User: The target is a bacterial MoaD/ThiS family protein: MNDTVDQTVEVKVELFGRARIAADRREVTVVVPNRAGARDVAAALLESCPELEGLAVLEDGSGLLESYTLNLNGTTFIGESPVPIEPGDTLLLFSSQAGG

The starting design is an antibody Fv, with its heavy chain (HC) and light chain (LC) each numbered sequentially: VH: QVQLQQSDAELVKPGASVKISCKASGYTFTDYDMHWAKQKPEQGLEWIGYIDPKNGDTKYNEKFKGKATLTADKSSSTAYMQLNSLTSEDSAVYFCKRNYTRHWGQGTTLTVSS VL: DIQMTQSPASLSVSVGETVTITCRASENIEDLLAWYQQKQGKSPQLLVYAADILADGVPSRFSGSGSGTQYSLKINSLQSEDFGSYYCQHFDGDILTFGGGTRLEIK

This is the structural model for those sequences.
Amino acid sequence: MNDTVDQTVEVKVELFGRARIAADRREVTVVVPNRAGARDVAAALLESCPELEGLAVLEDGSGLLESYTLNLNGTTFIGESPVPIEPGDTLLLFSSQAGG
Amino acid sequence: QVQLQQSDAELVKPGASVKISCKASGYTFTDYDMHWAKQKPEQGLEWIGYIDPKNGDTKYNEKFKGKATLTADKSSSTAYMQLNSLTSEDSAVYFCKRNYTRHWGQGTTLTVSS
Amino acid sequence: DIQMTQSPASLSVSVGETVTITCRASENIEDLLAWYQQKQGKSPQLLVYAADILADGVPSRFSGSGSGTQYSLKINSLQSEDFGSYYCQHFDGDILTFGGGTRLEIK
């Protein structure tokens, strides 16, 4: 598998709960590597939506707060290990503690 | 700079209809829902509903179904709310707002008088 | 279905005092609550969102707190420009629900 930093993809990140209220929008579009983990998405989120700093994204952009979870297309949780991201994919950002 | 410019105040007779406009600028109109709220004198705010301008999808507070109709015109970046069968209970200031918290129109005063 | 009960309905206080306004939700709203200030004849202006995050440009004398079903807006060292009406708002993902409001008058 050939995965390089030069290959990126635009992907929609749907926001839920406090993140949606803070961003004042349902979703944001970010640019990530075509293989991305939670750290890559967090950095891209902070760049596109500074309102998430200290709420869903660590202040330095290095990752998500522990209480937040990323999901690919509603089927696969995204952790530290990068996964393939394709055009047309949707990421879901929600609090792992909000809905029980 | 986000701006929501609402149409001028209206004075109408009971039984009539009115259409209030909310012209958006400073952002991509189709990327955000447009909400509407009612505020009667000496009373609080009531949520009426929203429209997704991208596809025309709406959701209404049950209290306002049949009273309010929300539409949007993508070409003019304008959201509309039509109020039907007006009574004195419809006299209020009506606000449009983009999404959830930050951006409100200036309000449109509707007076229904016999 | 969610009801927001705001108290007090009105309050008369002096400049320099500390004011607390409360909102109670009929069920857990998971900090999805905003506070607004509204001056006579104007639209609401955002003060606090997500229960405790201060909006840009809002003076630090304003603060939000609470969790679950109980939320508060606190104004420390009240200034003359702080009089007006205050509203809480809950957002459940689709629906906006407003509290009944609090009119703050300067004594």

How does it sit on the target?

Advisor: All structures and outcomes here come from prediction, not from experiment. The Fv covers a short helical stretch of the target, including R18, R20, I21 and A22, and the following loop at D24 and R25. HC N99, Y100, T101 and R102, in CDR-H3, gather around target D24, while HC Y32 lies against target R25. The LC takes the helical side, with its L32, Y49 and F91 around target I21 and its D52 forming a salt bridge with target R18.

User: LC Y49, a framework residue, rests against target I21 and A22. Judge the LC Y49W variant: does predicted binding drop?

Advisor: No, it is predicted to hold steady. The tryptophan covers the same residues, so either aromatic ring seems to serve this nonpolar patch. HC D31 gains a salt bridge to target R25, and HC Y32 and R98 engage target D24, without a net benefit. The starting design stays.

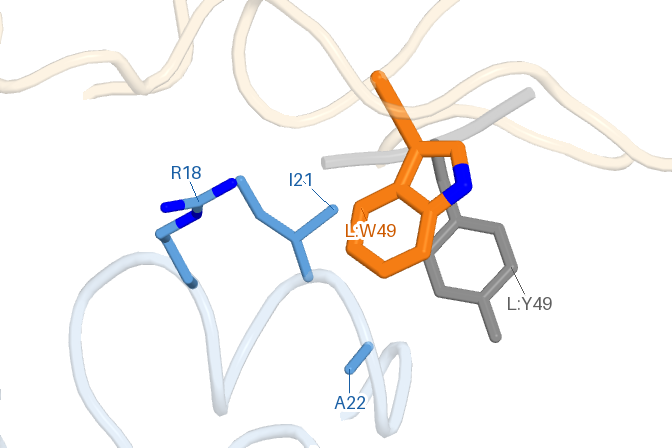
LC Y49W near target R18, I21 and A22, with the old side chain gray, the new one orange and target residues blue. In every panel, a dashed line is a polar contact in that particular model; only those that persist from model to model count as bonds in the text.

User: HC Y100 lies against target R20, D24 and R25, and its backbone hydrogen-bonds to D24. Does HC Y100S hurt binding?

Advisor: Yes, it is predicted to hurt, and the variant has no reliable placement on the target. Serine probably cannot replace the broad ring, a good surface for long arginine side chains to lean on.

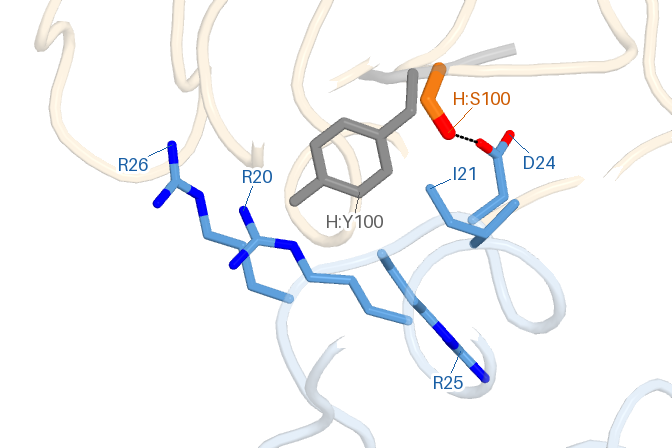
HC Y100S with target R20, D24 and R25.

User: Take the same tyrosine, beside those arginines and target D24. Does HC Y100D weaken or strengthen binding?

Advisor: It weakens predicted binding greatly, again leaving the pose uncertain. Nearby arginines might seem to invite an acid, but aspartate gives up the ring and may also repel target D24. HC Y100 stays.

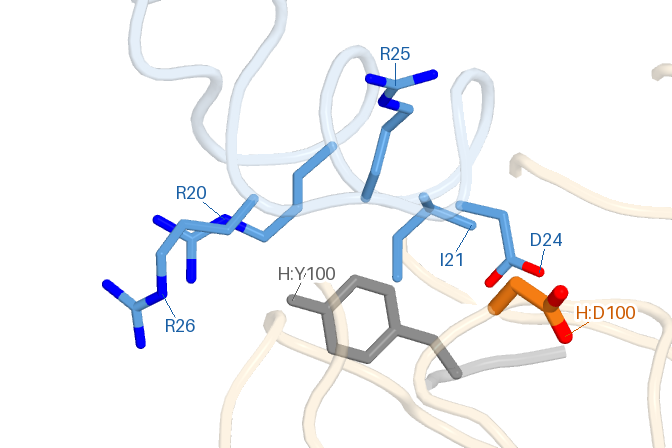
HC Y100D, laid onto the earlier design's pose, with target R20, D24 and R25.

User: LC E30, in CDR-L1, only grazes target R18 and G99. Suppose LC E30L is introduced: what happens to binding?

Advisor: Predicted binding stays put. Leucine just brushes target R18, so this position is probably too peripheral for the lost charge to matter. The substitution is not kept.

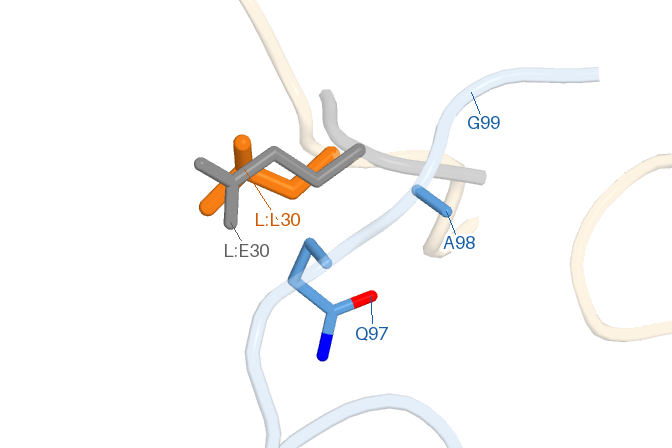
LC E30L with target Q97, A98 and G99.

User: HC T101 hydrogen-bonds to target D24 through both its backbone and its side chain. If the binder carried HC T101I, would binding get stronger?

Advisor: Yes, it is expected to get stronger. Isoleucine keeps the backbone bond and nestles against target I21 and D24. That nonpolar contact apparently outweighs losing both the hydroxyl's bond and a backbone hydrogen bond from LC G93 to target R20. This becomes the best design so far.

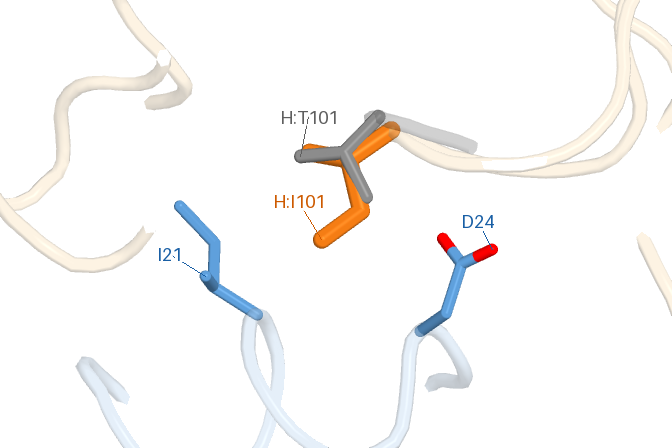
HC T101I with target I21 and D24.

User: HC I101 now touches target I21 and D24, with that backbone bond to D24. Is HC I101H deleterious to binding?

Advisor: Yes, it is predicted to be strongly deleterious. Histidine keeps those contacts and adds a hydrogen bond to the backbone of target I21, and the LC G93 bond returns, so the contacts alone don't explain the loss. A polar ring may fit this spot less well than a branched side chain. HC I101 stays.

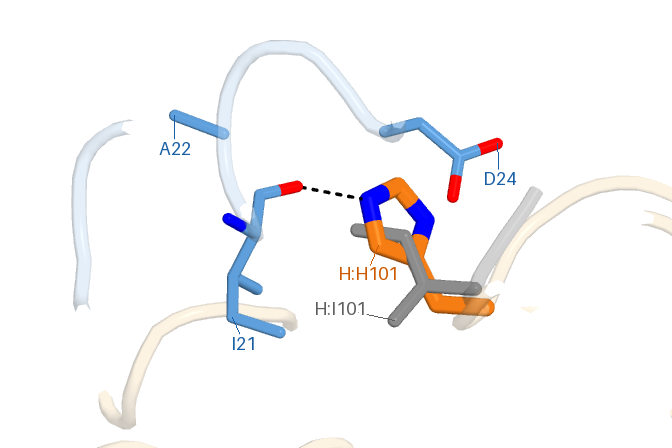
HC I101H with target I21, A22 and D24.

User: HC R102 hydrogen-bonds to the backbone of target A22, lies against target D24 and bonds to it through its own backbone. Judge the HC R102N variant: does binding drop?

Advisor: Yes, it drops in the prediction. Only the backbone bond to target D24 survives. Asparagine is probably too short to reach target A22 as arginine does.

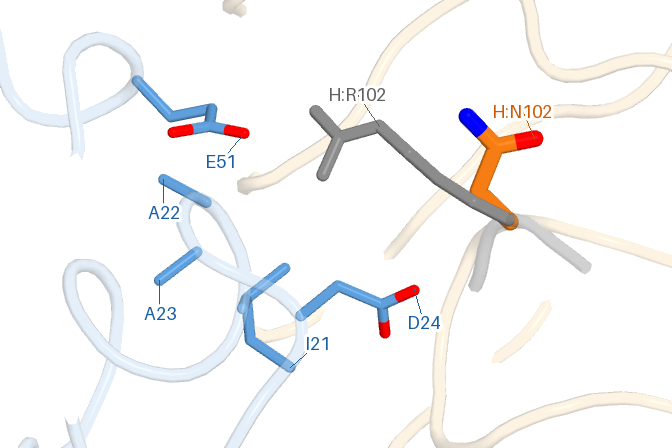
HC R102N with target A22, A23, D24 and E51.

User: Does HC R102F, replacing that same link to target A22 and D24, hurt binding?

Advisor: Yes, it is predicted to hurt. Phenylalanine touches target D24, but the hydrogen bonds are gone, and HC I101 loses its side-chain contact with D24. Together, these variants suggest that the position needs both reach and a hydrogen-bond donor. HC R102 stays.

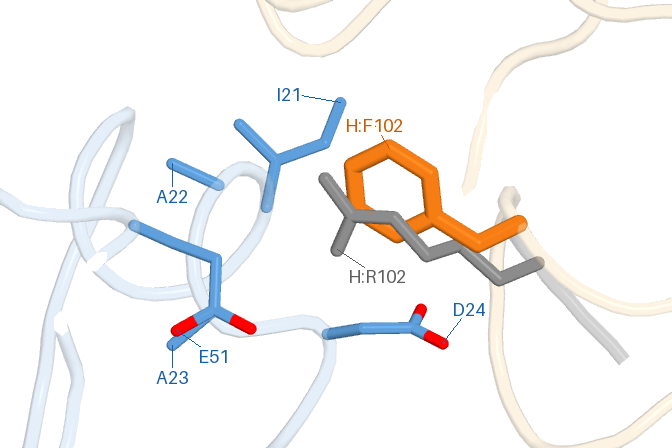
HC R102F with target A22, A23, D24 and E51.

User: LC E30 skims target R18 and G99, and LC Y49 covers target I21 and A22. Does combining LC E30M and LC Y49D weaken or strengthen binding?

Advisor: It weakens predicted binding. The methionine hardly meets target R18, and the aspartate keeps target A22 but loses I21, while LC D31 gains contact with target R18. A charge on the nonpolar patch is the likelier cause, since LC E30L is neutral, but this pair doesn't isolate it. Neither is kept.

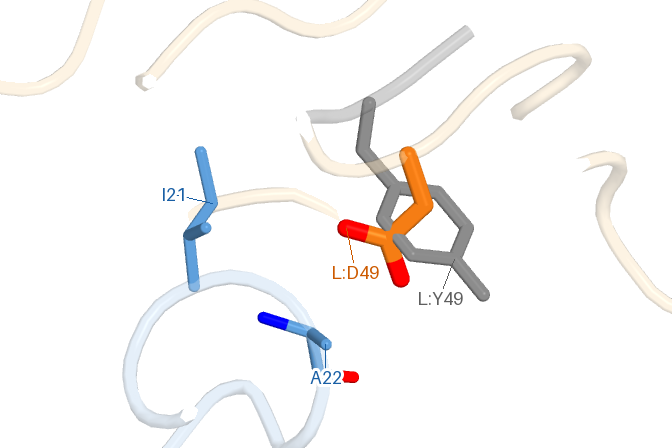
LC Y49D with target I21 and A22.

User: HC N99 sits against target D24 and hydrogen-bonds to its backbone. Suppose HC N99K is introduced: what happens?

Advisor: Predicted binding decreases sharply, and no dependable pose emerges. Lysine might look like a partner for target D24, but its long, charged side chain may crowd the loop or clash with the charge of target R25. It is not kept.

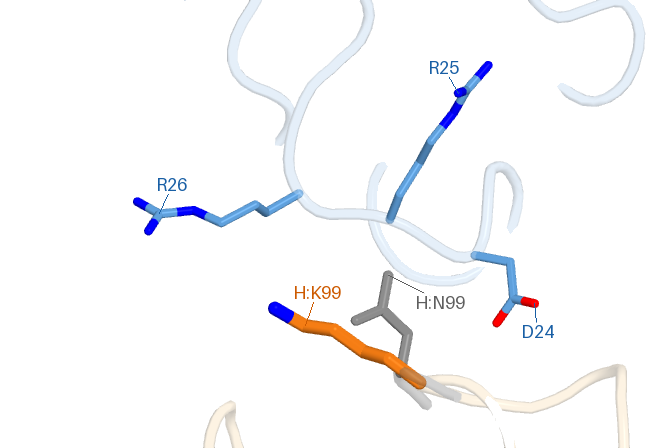
HC N99K with target D24, R25 and R26.

User: Return to LC Y49, over target I21 and A22. If the binder carried LC Y49E alone, would binding get stronger?

Advisor: No, it is expected to weaken considerably. Glutamate makes only glancing contact with either residue. With tryptophan tolerated and both acid-bearing variants worse, this patch seems to prefer a broad, uncharged cover. LC Y49 stays.

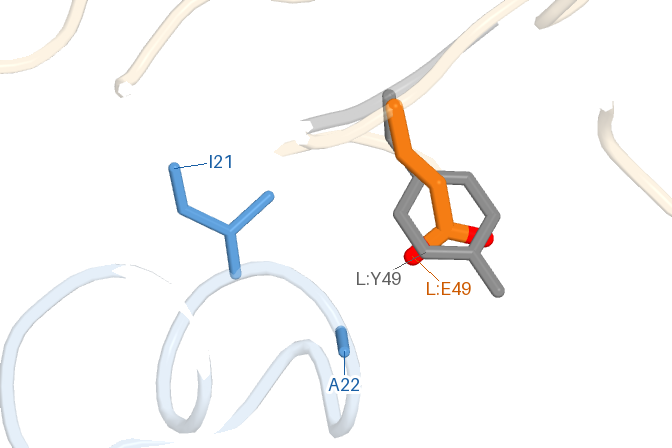
LC Y49E with target I21 and A22.

User: HC K54, in CDR-H2, has no consistent target contact, and LC D52, in CDR-L2, forms a salt bridge with target R18. Is HC K54R with LC D52E deleterious?

Advisor: No, the pair is predicted to be neutral. The glutamate keeps the salt bridge, the arginine just grazes target E27, and LC A50 loses contact with target R18. Both substitutions preserve charge, which may be why little changes. Neither is carried forward.

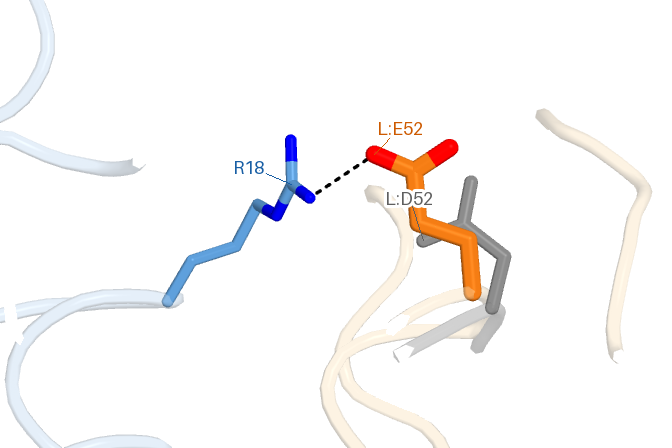
LC D52E with target R18.

User: LC A50, in CDR-L2, rests against target R18. Judge the LC A50N variant: does binding drop?

Advisor: No, predicted binding climbs. Asparagine hydrogen-bonds to the backbone of target R18 and touches both R18 and I21. LC D94 also gains a salt bridge with target R20, while LC D52 loses its bridge to R18 and LC F91 loses contact with R20. The small amide probably helps by reaching a backbone group that alanine's methyl cannot bond to. With HC T101I and LC A50N, this is the best design so far.

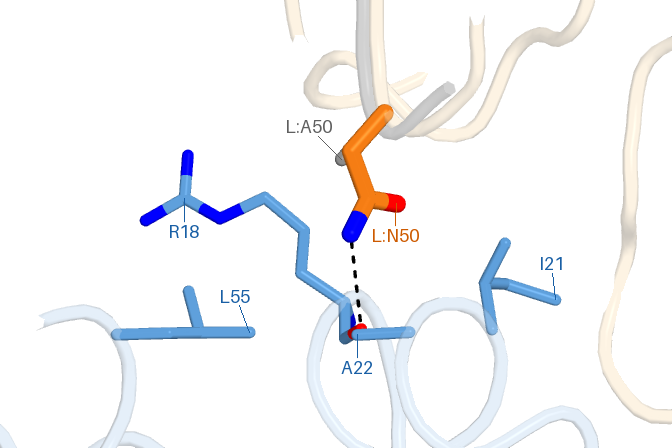
LC A50N with target R18, I21, A22 and L55.

User: HC N99 still touches target D24 and bonds to its backbone, and LC F91, in CDR-L3, contacts target I21. Does HC N99G with LC F91V hurt binding?

Advisor: No, it is predicted to help. Glycine gives up the hydrogen bond and only skims target D24, while valine still meets target I21. HC D31 gains close contact and a salt bridge with target R25, and HC Y32 reaches target D24, though HC I101 loses its side-chain contact there. Smaller side chains may let CDR-H1 settle against the target loop, but neither substitution can be credited alone. Both join the best design so far.

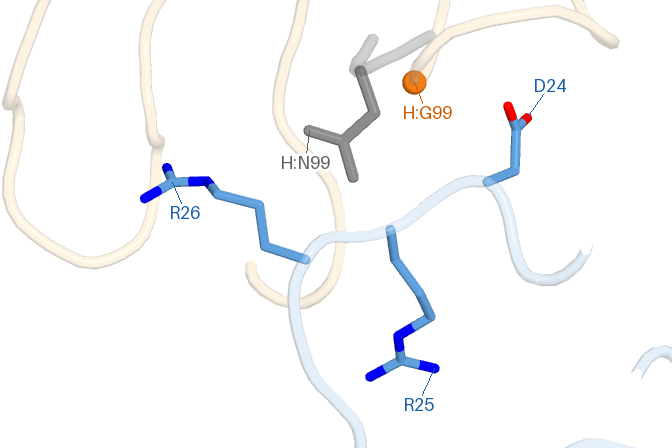
HC N99G with target D24, R25 and R26.

User: HC Y32, in CDR-H1, now lies against target D24 and R25. HC Y100 contacts target R20, I21, D24 and R25, with its backbone bond to D24. Does HC Y32T with HC Y100W weaken or strengthen binding?

Advisor: It weakens binding in the prediction. Tryptophan keeps the tyrosine's contacts and adds target R26, but threonine retains only target R25. HC D31 loses its hold on R25, and HC D52 loses a salt bridge to R26. The smaller residue, the larger ring or both may unsettle these charge pairs. Both tyrosines stay.

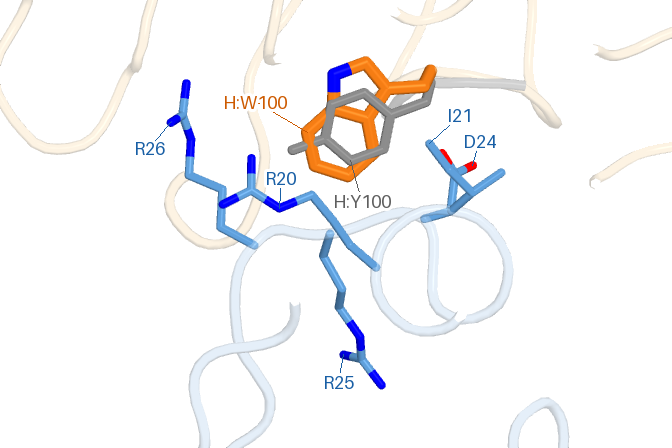
HC Y100W with target R20, I21, D24, R25 and R26.

User: LC D52 now only brushes target R18. Suppose LC D52S is introduced: what happens to binding?

Advisor: Predicted binding stays put. Serine makes no lasting target contact, but the salt bridge is already absent in the LC A50N background, so there is probably little to lose. LC D52 stays.

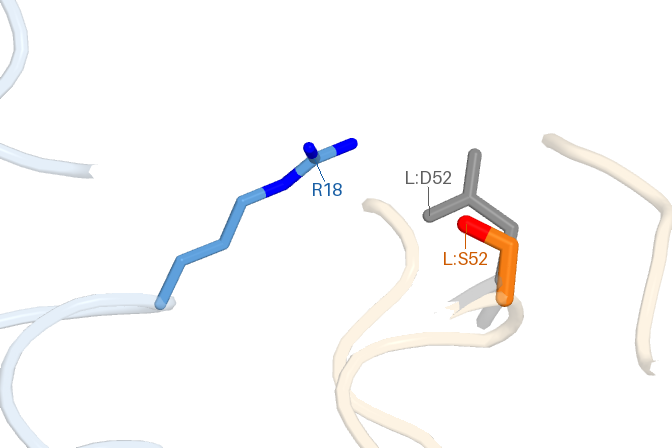
LC D52S with target R18.

User: HC R98 and G99, in CDR-H3, each touch target D24 only lightly. If the binder carried HC R98Y and HC G99H, would binding get stronger?

Advisor: No, it is expected to become much weaker. The tyrosine stays at the fringe of target D24, the histidine presses against target D24 and R25, and LC Y49 gains contact with target I21. However, HC D31 loses its contact and salt bridge with R25, and HC Y32 loses D24. Bulk at HC position 99 may displace CDR-H1, consistent with the lysine result, though HC R98Y could also contribute. Neither is kept.

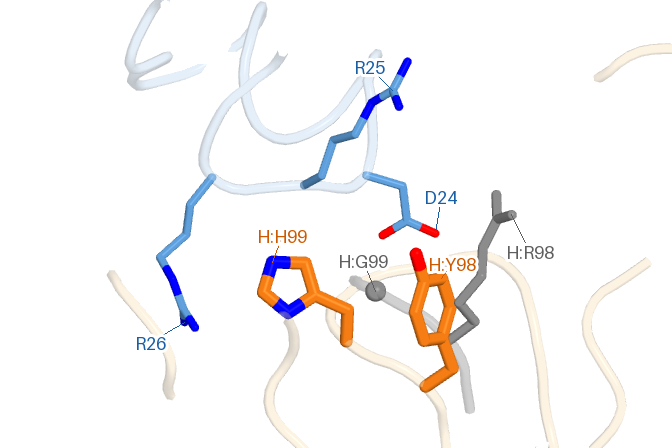
HC R98Y and HC G99H with target D24, R25 and R26.

User: Which design comes out best overall?

Advisor: The one carrying HC N99G, HC T101I, LC A50N and LC F91V. Its predicted binding is far better than the starting design's, and its interface is modelled with confidence.

Its sequence is: VH: QVQLQQSDAELVKPGASVKISCKASGYTFTDYDMHWAKQKPEQGLEWIGYIDPKNGDTKYNEKFKGKATLTADKSSSTAYMQLNSLTSEDSAVYFCKRGYIRHWGQGTTLTVSS VL: DIQMTQSPASLSVSVGETVTITCRASENIEDLLAWYQQKQGKSPQLLVYNADILADGVPSRFSGSGSGTQYSLKINSLQSEDFGSYYCQHVDGDILTFGGGTRLEIK

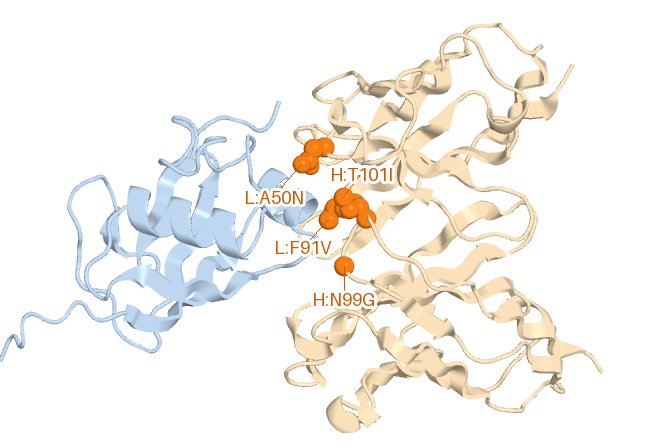
The whole final complex, with the target pale blue, the binder pale orange and the side chains that differ from the start as orange spheres.

User: What does this target want from a binder?

Advisor: The predictions favor a CDR-H3 that holds target D24 through the backbone of HC positions 100 to 102. They favor tyrosine at HC 100 against target R20 and R25, a branched nonpolar residue at HC 101 against target I21, and arginine at HC 102 reaching the backbone of target A22. On the helical side, they favor an aromatic at LC 49 and asparagine at LC 50, bonded to the backbone of target R18. Glycine at HC 99 and valine at LC 91 are favored as a pair.

Around this core, the final model has HC Y32 against target D24 and R25, and a rim of salt bridges: HC D31 with target R25, HC D33 and D52 with target R26, HC K54 with target E27, LC D31 with target R18, and LC D94 with target R20 and R26. Most of these are not probed individually. LC positions 30 and 52 tolerate the single substitutions tried.

The predictions argue against acids at LC 49, small residues at HC 100, histidine at HC 101, losing the arginine at HC 102 and, probably, bulk at HC 99. Although the site is rich in arginine, they favor nonpolar fit and backbone hydrogen bonds at its center, with the binder's acidic side chains around the edge.